# Side-chain swaps in a nanobody against a cypriniform CARD domain-containing protein

A phenylalanine stands out on the largely helical site considered here, a hydrophobic ring among mostly charged neighbours. It belongs to the target, a CARD domain-containing protein from Cypriniformes, of which the sequence below may be a single domain.

Target sequence: ATVSLFTGAEFVEKHRTELISRVSLVEPIADDMKPLIGEEKYQMILNSGTRQAQMRALLDFLTTSKLKENLYQSLVKHERFLVEDLEDSE

Starting nanobody (VHH): QLQLVESGGGLVQAGGSLRLSCTASGSNLRMGWFRQGPGKEREFVASIRLKRGRTYYVDSVKGRFTISRDNAKNTLYLQMNSLKSEDTAVYYCAAYRVIGGRSKIHWGKGTRVTVSS

Folding the sequences together gives this model.
């Protein structure tokens, strides 16, 4: 079995509040997501006032499990230790 | 300010071993190693949770690399055995803290590992 037996989409759904409050590197994550969500939504995220507001906006645009899975992979890349912390608390 | 100082990189033949060290000041929750190979994005290698010592590894290094910490010396180690050419990369020490309610990762400058065939 691989590490990916349960979906990253479930991780993103379960930890929404902690992701909004604790993610520091919103812009690099938004950069990863830009090809998937498009330029207009990307700019709406960056134009939000705080990092929390930016993360909230990003999460609000993720309407499919596939999009959430891609966010999970970006989190693993940019916020590895946060992901470990949240997974350890499950 | 958190200071991270890596050492131990170098040139080694395939099948050989190296031990990387990283001295870190301050209280950290987790520490780890990442690497960036030629033409590649930086990737996770291994991490250790300082409380209770739980470790994580990327699949490609399991059984070959061991992460550990010497609490008395505030030093993080990566023992790299059975090295392969694909292990060639700049290896970065990373330390994780929560500051003002936010997660923060601090990075070292990196140490180069070259594995020749």
């Amino acid at each position: 079995a691989t590490v990916s037996l349960f979906t990253g989409a479930e991780f993103v759904e379960k930890h929404r509040t902690e992701l909004i409050s604790r993610v520091s590197l919103v812009e690099p994550i938004a950069d990863d997501m830009k090809p998937l969500i498009g330029e207009e939504k990307y700019q709406m995220i960056l134009n939000s006032g705080t990092r929390q507001a930016q993360m909230r906006a990003l999460l609000d645009f993720l309407t499919t499990s596939k999009l959430k899975e891609n966010l999970y992979q970006s989190l693993v890349k940019h916020e590895r230790f946060l992901v470990e912390d949240l997974e350890d608390s499950e | 300010q958190l200071q991270l100082v890596e050492s131990g990189g170098g040139l080694v033949q395939a099948g050989g071993s190296l031990r990387l060290s990283c001295t870190a000041s301050g209280s950290n929750l987790r520490m780890g190693w990442f690497r960036q190979g030629p033409g590649k994005e930086r990737e996770f290698v291994a991490s250790i949770r300082l409380k209770r010592g739980r470790t994580y590894y990327v699949d490609s290094v399991k059984g070959r690399f061991t992460i550990s910490r010497d609490n008395a010396k505030n030093t993080l180690y990566l023992q790299m055995n059975s090295l392969k050419s694909e292990d060639t990369a700049v290896y970065y020490c990373a330390a994780y803290r929560v500051i003002g309610g936010r997660s923060k990762i601090h990075w070292g400058k990196g140490t180069r590992v070259t594995v020749s065939s």

Residues are numbered sequentially along each chain, without an antibody numbering scheme. All structures, and all verdicts on whether a swap strengthens, weakens or maintains binding, are computed rather than measured.

In the starting model, target Phe81 is surrounded by binder Arg30, Phe34, Ala94, Tyr96 and Ile105. Beside it, target Glu84, Asp85 and Asp88 form an acidic patch that meets binder Arg30 and Arg54, while the binder's CDR3 loop runs past target Arg22 and Ser24. Each variant is made from and compared with the reference, the best design so far.

## 1. p.Met31Ile and p.Arg54Ile

Binder Met31, at the end of CDR1, grazes target Phe81, and Arg54 in CDR2 forms a salt bridge with target Asp88. With isoleucine at both positions, computed binding goes down sharply, and the starting design remains the reference. No reliable bound arrangement emerges. The lost charge pair may be responsible, as may a branched side chain fitting poorly at position 31.

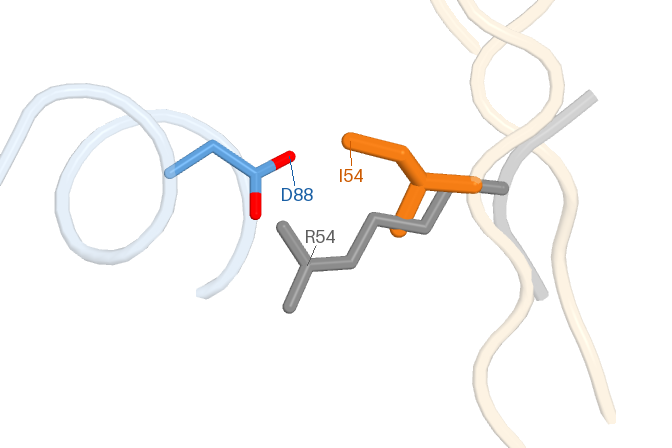
The p.Arg54Ile swap beside target Asp88, with the old side chain in gray, the new one in orange and the target in blue. These views use one predicted model apiece and draw its polar contacts as dashes; the text follows the consensus of the predictions, so the two can differ.

## 2. p.Ile105Met

Ile105, late in the binder's CDR3, rests against target Phe81. The methionine variant is predicted to bind more weakly and is set aside. Met105 still meets the ring, and contacts even appear elsewhere: binder Arg30 hydrogen-bonds to the backbone of target Glu84, and binder Ser47 and Arg49 touch target Phe81 and Asp88, respectively. These gains do not explain the decline, though a longer, more flexible side chain may support the ring less well.

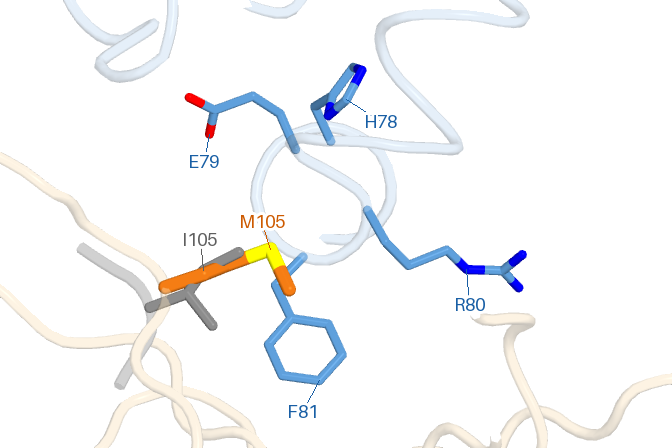
The p.Ile105Met swap with target His78, Glu79, Arg80 and Phe81.

## 3. p.Leu50Met and p.Arg52Asp

Neither Leu50 nor Arg52, both in the binder's CDR2, keeps a lasting contact with the target. Computed binding goes up, and this variant becomes the reference, carrying both swaps forward. The new residues make no lasting contact either, but neighbouring Arg49 now lies against target Asp88. The effect is probably indirect, perhaps through altered packing or reduced charge crowding in a very basic loop. Neither swap can be credited alone.

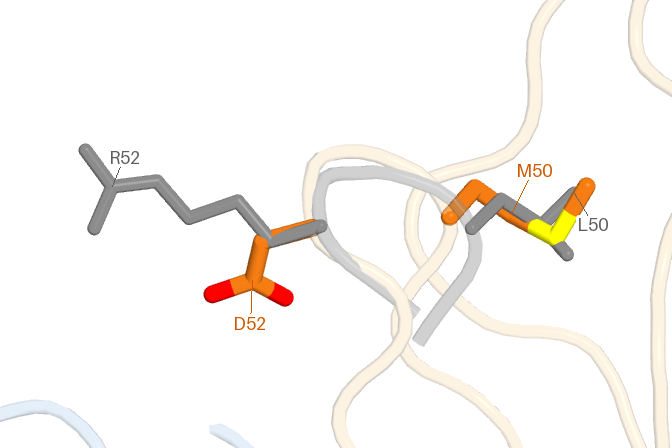
The p.Leu50Met and p.Arg52Asp swaps, with no target residue near enough to draw.

## 4. p.Arg30His and p.Ala94Tyr

Binder Arg30 in CDR1 lies against target Phe81, Glu84 and Asp85 and forms salt bridges across the acidic patch. Ala94, at the base of CDR3, also contacts the ring. This variant is predicted to bind far more weakly and is dropped. It cannot be placed on the target with confidence. Histidine lacks arginine's reach and is mostly neutral, while tyrosine may crowd Phe81, so either swap could be at fault.

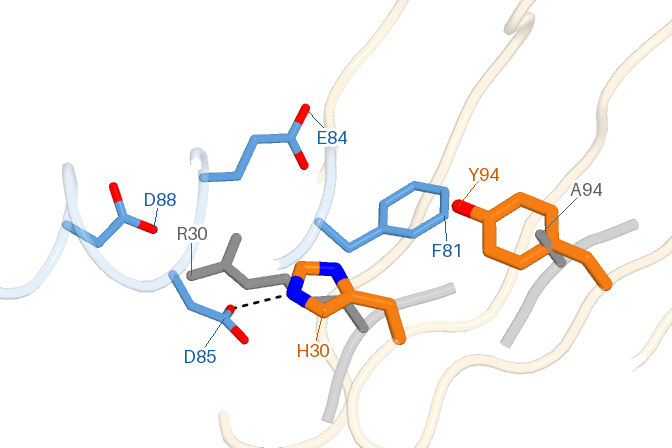
The p.Arg30His and p.Ala94Tyr swaps with target Phe81, Glu84, Asp85 and Asp88.

## 5. p.Leu29Ile

Binder Leu29 sits in CDR1 and has no persistent target partner. Swapping it for its isomer leaves computed binding about level, so the reference stands. Ile29 brushes target Asp85, but a glancing contact between a hydrocarbon and an acidic side chain probably offers little.

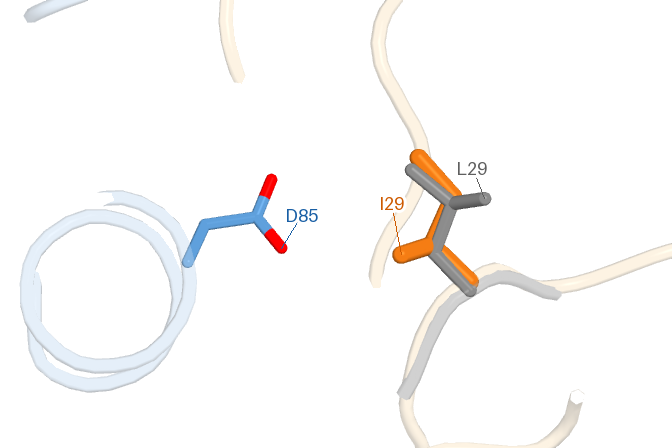
The p.Leu29Ile swap beside target Asp85.

## 6. p.Ser47Glu and p.Arg54Gly

Binder Ser47, at the start of CDR2, hydrogen-bonds to target Glu84, while binder Arg54 pairs with target Asp88. Computed binding goes down steeply, and neither swap is kept. No dependable complex is obtained. Adding a negative charge and removing a positive one opposite the acidic patch plausibly turns attraction into repulsion, and glycine may also loosen the loop.

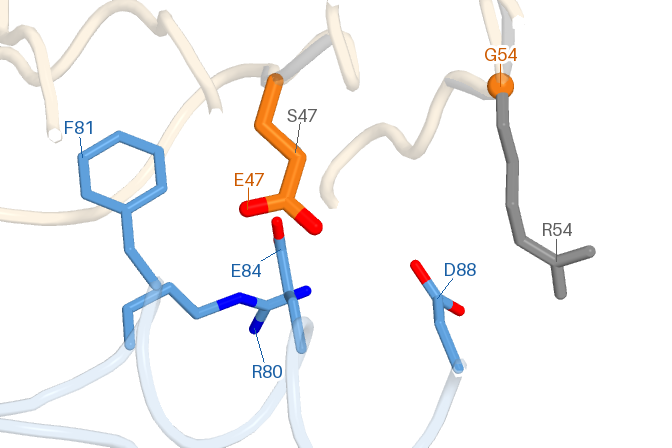
The p.Ser47Glu and p.Arg54Gly variant laid onto the earlier design's pose, with target Arg80, Phe81, Glu84 and Asp88.

## 7. p.Ile105Val

Binder Ile105, still in contact with target Phe81, is shortened by one carbon. The variant is predicted to bind more tightly and becomes the reference, adding Val105 to Met50 and Asp52. Valine touches the same ring, so no new partner accounts for the gain. Together with the methionine result, this suggests that a compact, beta-branched side chain suits the space beside Phe81.

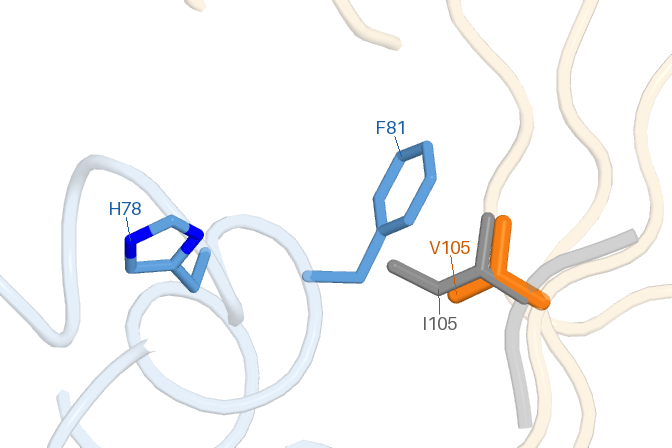
The p.Ile105Val swap with target His78 and Phe81.

## 8. p.Arg30Lys

Lysine replaces the binder arginine that contacts target Phe81 and bridges to Glu84, Asp85 and Asp88. The result is a large fall in computed binding, and Arg30 stays. The variant has no trustworthy bound model, but this single swap indicates that positive charge alone is insufficient. Arginine's flat guanidinium group can hydrogen-bond in several directions and lie against a ring, a combination that lysine's amine probably cannot reproduce.

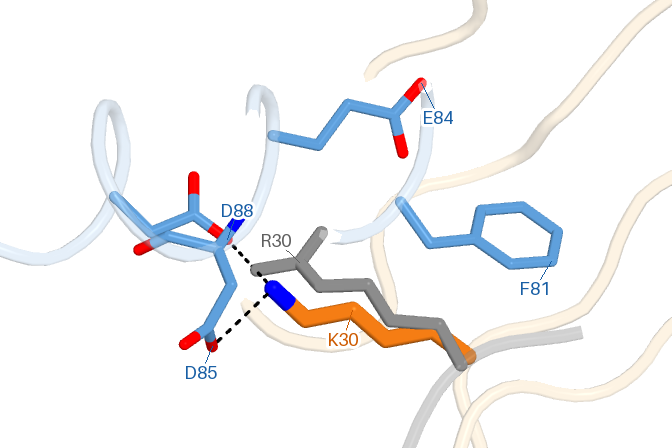
The p.Arg30Lys swap with target Phe81, Glu84, Asp85 and Asp88.

## 9. p.Asn28Ala

Asn28 in the binder's CDR1 has no regular contact with the target. The alanine variant is predicted to bind about as tightly as the reference and is not adopted. Ala28 is similarly unengaged, suggesting that the amide contributes little to the interface.

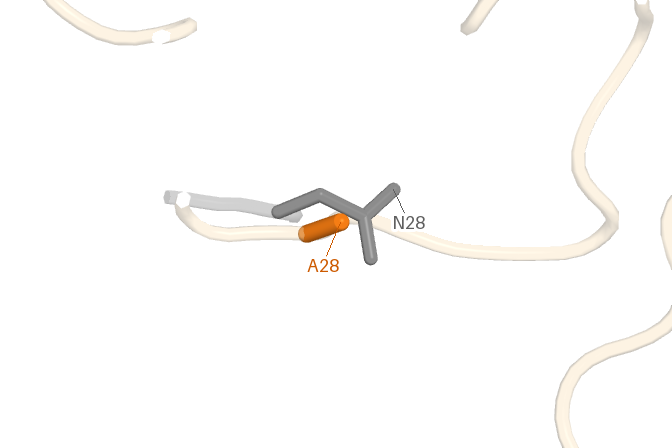
The p.Asn28Ala swap, with no target residue close enough to show.

## 10. p.Asn28Ile and p.Arg49Ser

Binder Asn28 lacks a stable partner, whereas binder Arg49 both lies against target Asp88 and forms a salt bridge with it in the current reference. Computed binding goes down, and the pair is discarded. Ile28 stays unengaged and Ser49 only skims Asp88. Binder Asp52 now sits near that same acid, while binder Arg102 gains a hydrogen bond to target Ser24. Trading a salt bridge for a like-charge approach is the likely cost, although an effect of Ile28 cannot be excluded.

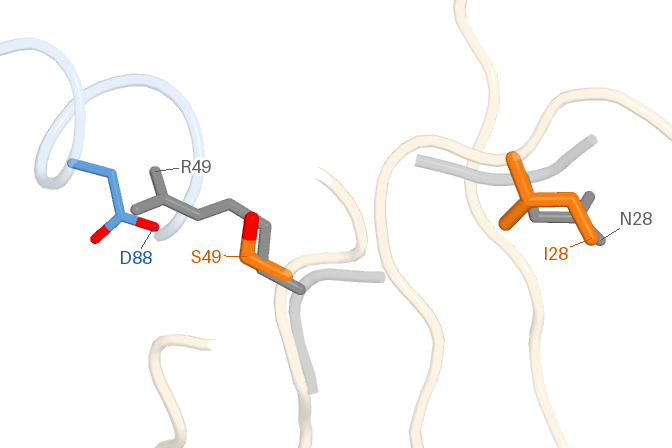
The p.Arg49Ser and p.Asn28Ile swaps with target Asp88.

## 11. p.Tyr96Val and p.Ser103Val

In the binder's CDR3, Tyr96 hydrogen-bonds to target Arg22 and lies against Phe81 and Asp85. Binder Ser103 makes a main-chain hydrogen bond with the backbone of target Arg22 and another backbone-mediated bond to Ser24. With two valines, the nanobody is predicted to bind far more weakly, and the reference is retained. Its position on the target is uncertain. Valine removes the tyrosine's ring and hydroxyl, and at position 103 it might disturb the backbone pairing.

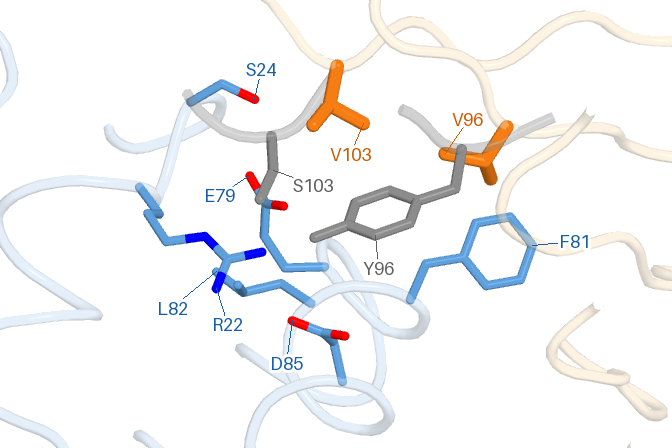
The p.Tyr96Val and p.Ser103Val swaps with target Arg22, Ser24, Glu79, Phe81, Leu82 and Asp85.

## 12. p.Leu29Ile

Binder Leu29, still without a lasting target contact, is swapped again, now in the presence of Val105. Computed binding is essentially unchanged, and leucine is kept. Ile29 once more grazes target Asp85, apparently too lightly to matter in either background.

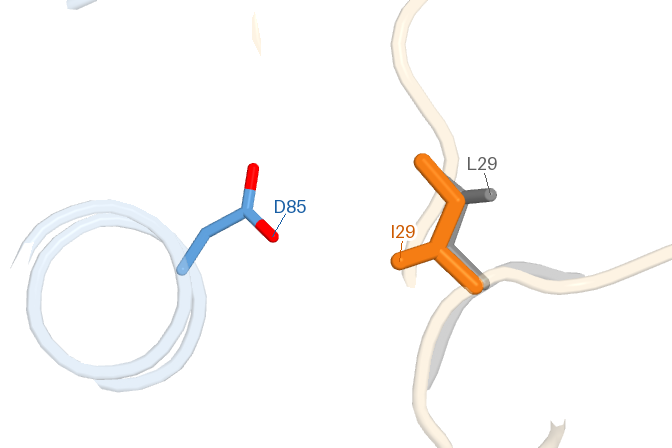
The p.Leu29Ile swap with target Asp85.

## 13. p.Met31Trp and p.Tyr96Trp

Binder Met31 lightly contacts target Phe81, and binder Tyr96 spans target Arg22, Phe81 and Asp85. Tryptophan at both positions sends computed binding far down, so the reference holds. No convincing complex results. Two bulky indoles may overfill the space around Phe81 or strain the binder, but their effects cannot be separated here.

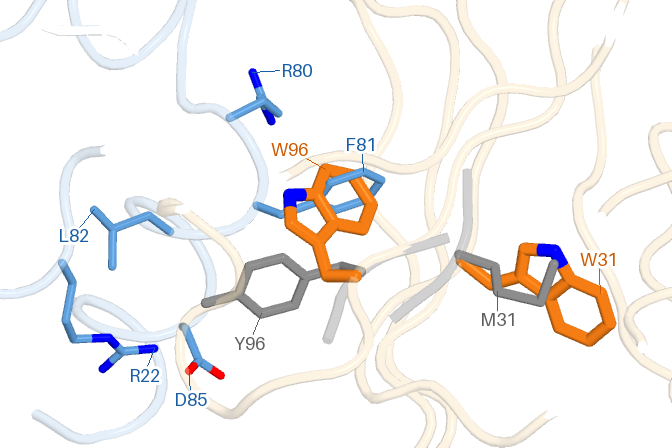
The p.Tyr96Trp and p.Met31Trp variant laid onto the earlier design's pose, with target Arg22, Arg80, Phe81, Leu82 and Asp85.

## 14. p.Val98Ile

Val98 in the binder's CDR3 just reaches target Arg22. An extra carbon makes little difference to computed binding and is not carried forward. Ile98 brushes both Arg22 and Asp85 of the target, contacts that are probably too marginal to help.

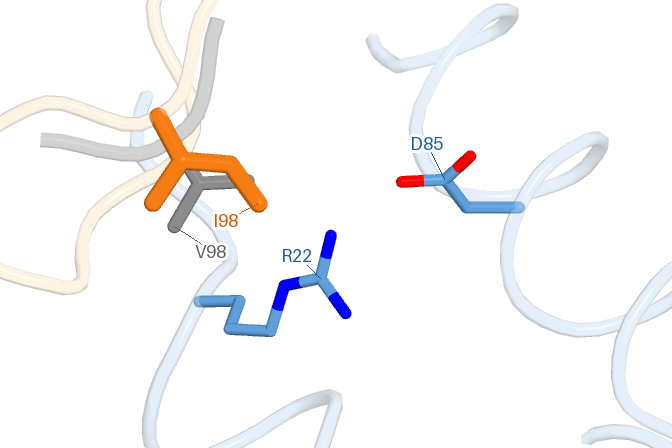
The p.Val98Ile swap with target Arg22 and Asp85.

## 15. p.Arg97Glu and p.Ile99Val

Binder Arg97 and Ile99 lie in CDR3 without consistently touching the target. The variant is predicted to bind much like the reference, which remains in place. Neither new residue engages the target, which may be why even a charge reversal is tolerated.

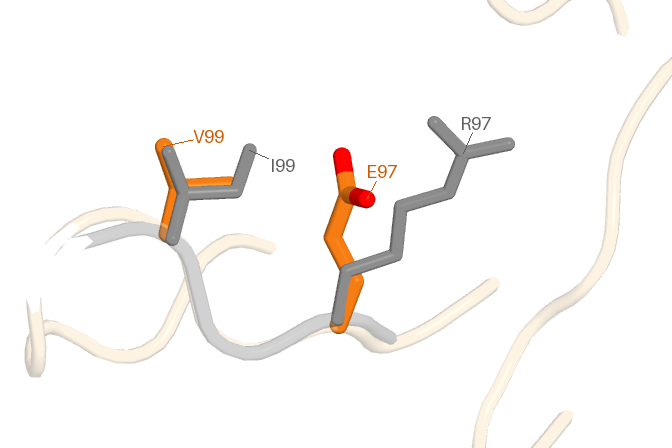
The p.Arg97Glu and p.Ile99Val swaps, with no target residue within drawing range.

## 16. p.Tyr96Trp

Binder Tyr96, which bonds to target Arg22 and rests on Phe81 and Asp85, is here swapped alone. Computed binding goes down by a wide margin, and tyrosine is retained. The bound geometry is unresolved, but aromatic character evidently does not suffice. Tryptophan is larger and lacks the hydroxyl, so it may both fit poorly and lose the bond to Arg22. This swap could by itself account for the loss in variant 13.

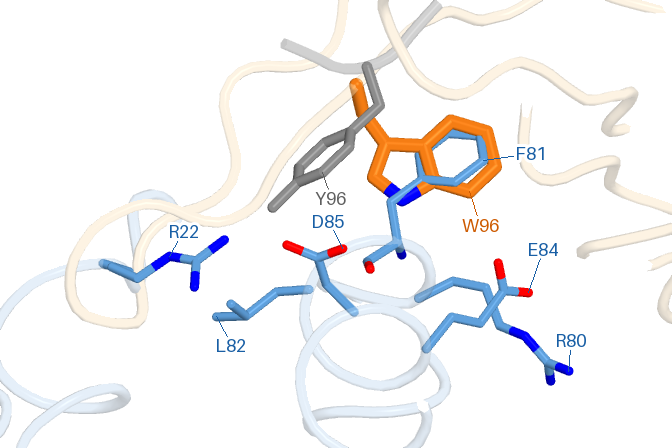
The p.Tyr96Trp variant laid onto the earlier design's pose, with target Arg22, Arg80, Phe81, Leu82, Glu84 and Asp85.

## 17. p.Ser47Gly and p.Tyr96Leu

Binder Ser47 hydrogen-bonds to target Glu84, and binder Tyr96 to target Arg22 while also contacting Phe81 and Asp85. The variant is predicted to bind much more weakly and is not kept. No credible placement is found. Both hydroxyls and the ring are gone, which is consistent with a need for tyrosine at position 96, although the share due to Gly47 is unknown.

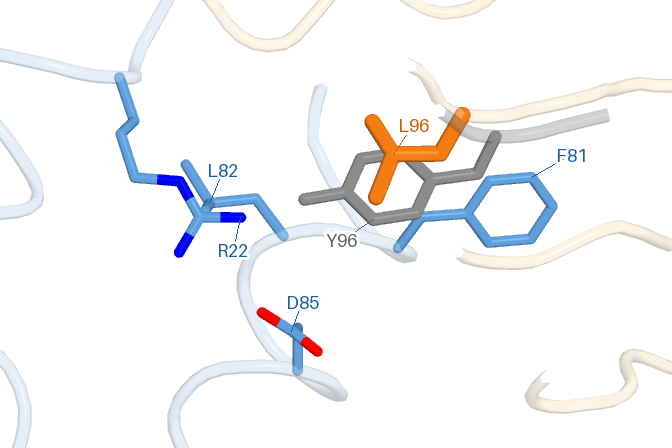
The p.Tyr96Leu swap with target Arg22, Phe81, Leu82 and Asp85.

## The resulting design and the target's preferences

The best design overall is variant 7, which carries p.Leu50Met, p.Arg52Asp and p.Ile105Val. It is predicted to bind far more tightly than the start, and its interface is modelled with moderate confidence.

Final sequence: QLQLVESGGGLVQAGGSLRLSCTASGSNLRMGWFRQGPGKEREFVASIRMKDGRTYYVDSVKGRFTISRDNAKNTLYLQMNSLKSEDTAVYYCAAYRVIGGRSKVHWGKGTRVTVSS

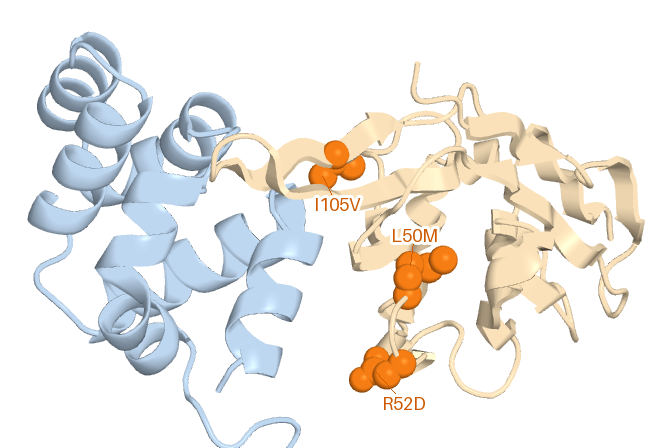
The whole final complex, with the target in pale blue, the binder in pale orange and side chains that differ from the start as orange spheres.

The predictions favor a close-fitting enclosure for target Phe81, built from binder Arg30, Phe34, Ala94, Tyr96 and Val105. Single swaps give the clearest evidence: arginine over lysine at 30, tyrosine over tryptophan at 96, and valine over isoleucine or methionine at 105.

Opposite the target's acidic patch, they favor arginine at binder positions 30, 49 and 54 and a small hydrogen-bonding residue at 47, although the last three are changed only in paired swaps. Binder Ser103 ties CDR3 to target Arg22 and Ser24 through backbone hydrogen bonds, and it too is never changed alone. Binder Glu41, Phe44 and Tyr56 meet target Lys77, Arg80 and Asp88, respectively, but like Phe34 they are untested.

The swaps tried at binder positions 28, 29 and 97 to 99 offer no evident predicted gain, whereas the pair at 50 and 52 suggests that residues without direct contacts can still help. The changes to avoid, on these predictions, are added bulk around Phe81, lost positive or added negative charge facing the acidic patch, and replacement of Arg30 or Tyr96, even by a close chemical relative.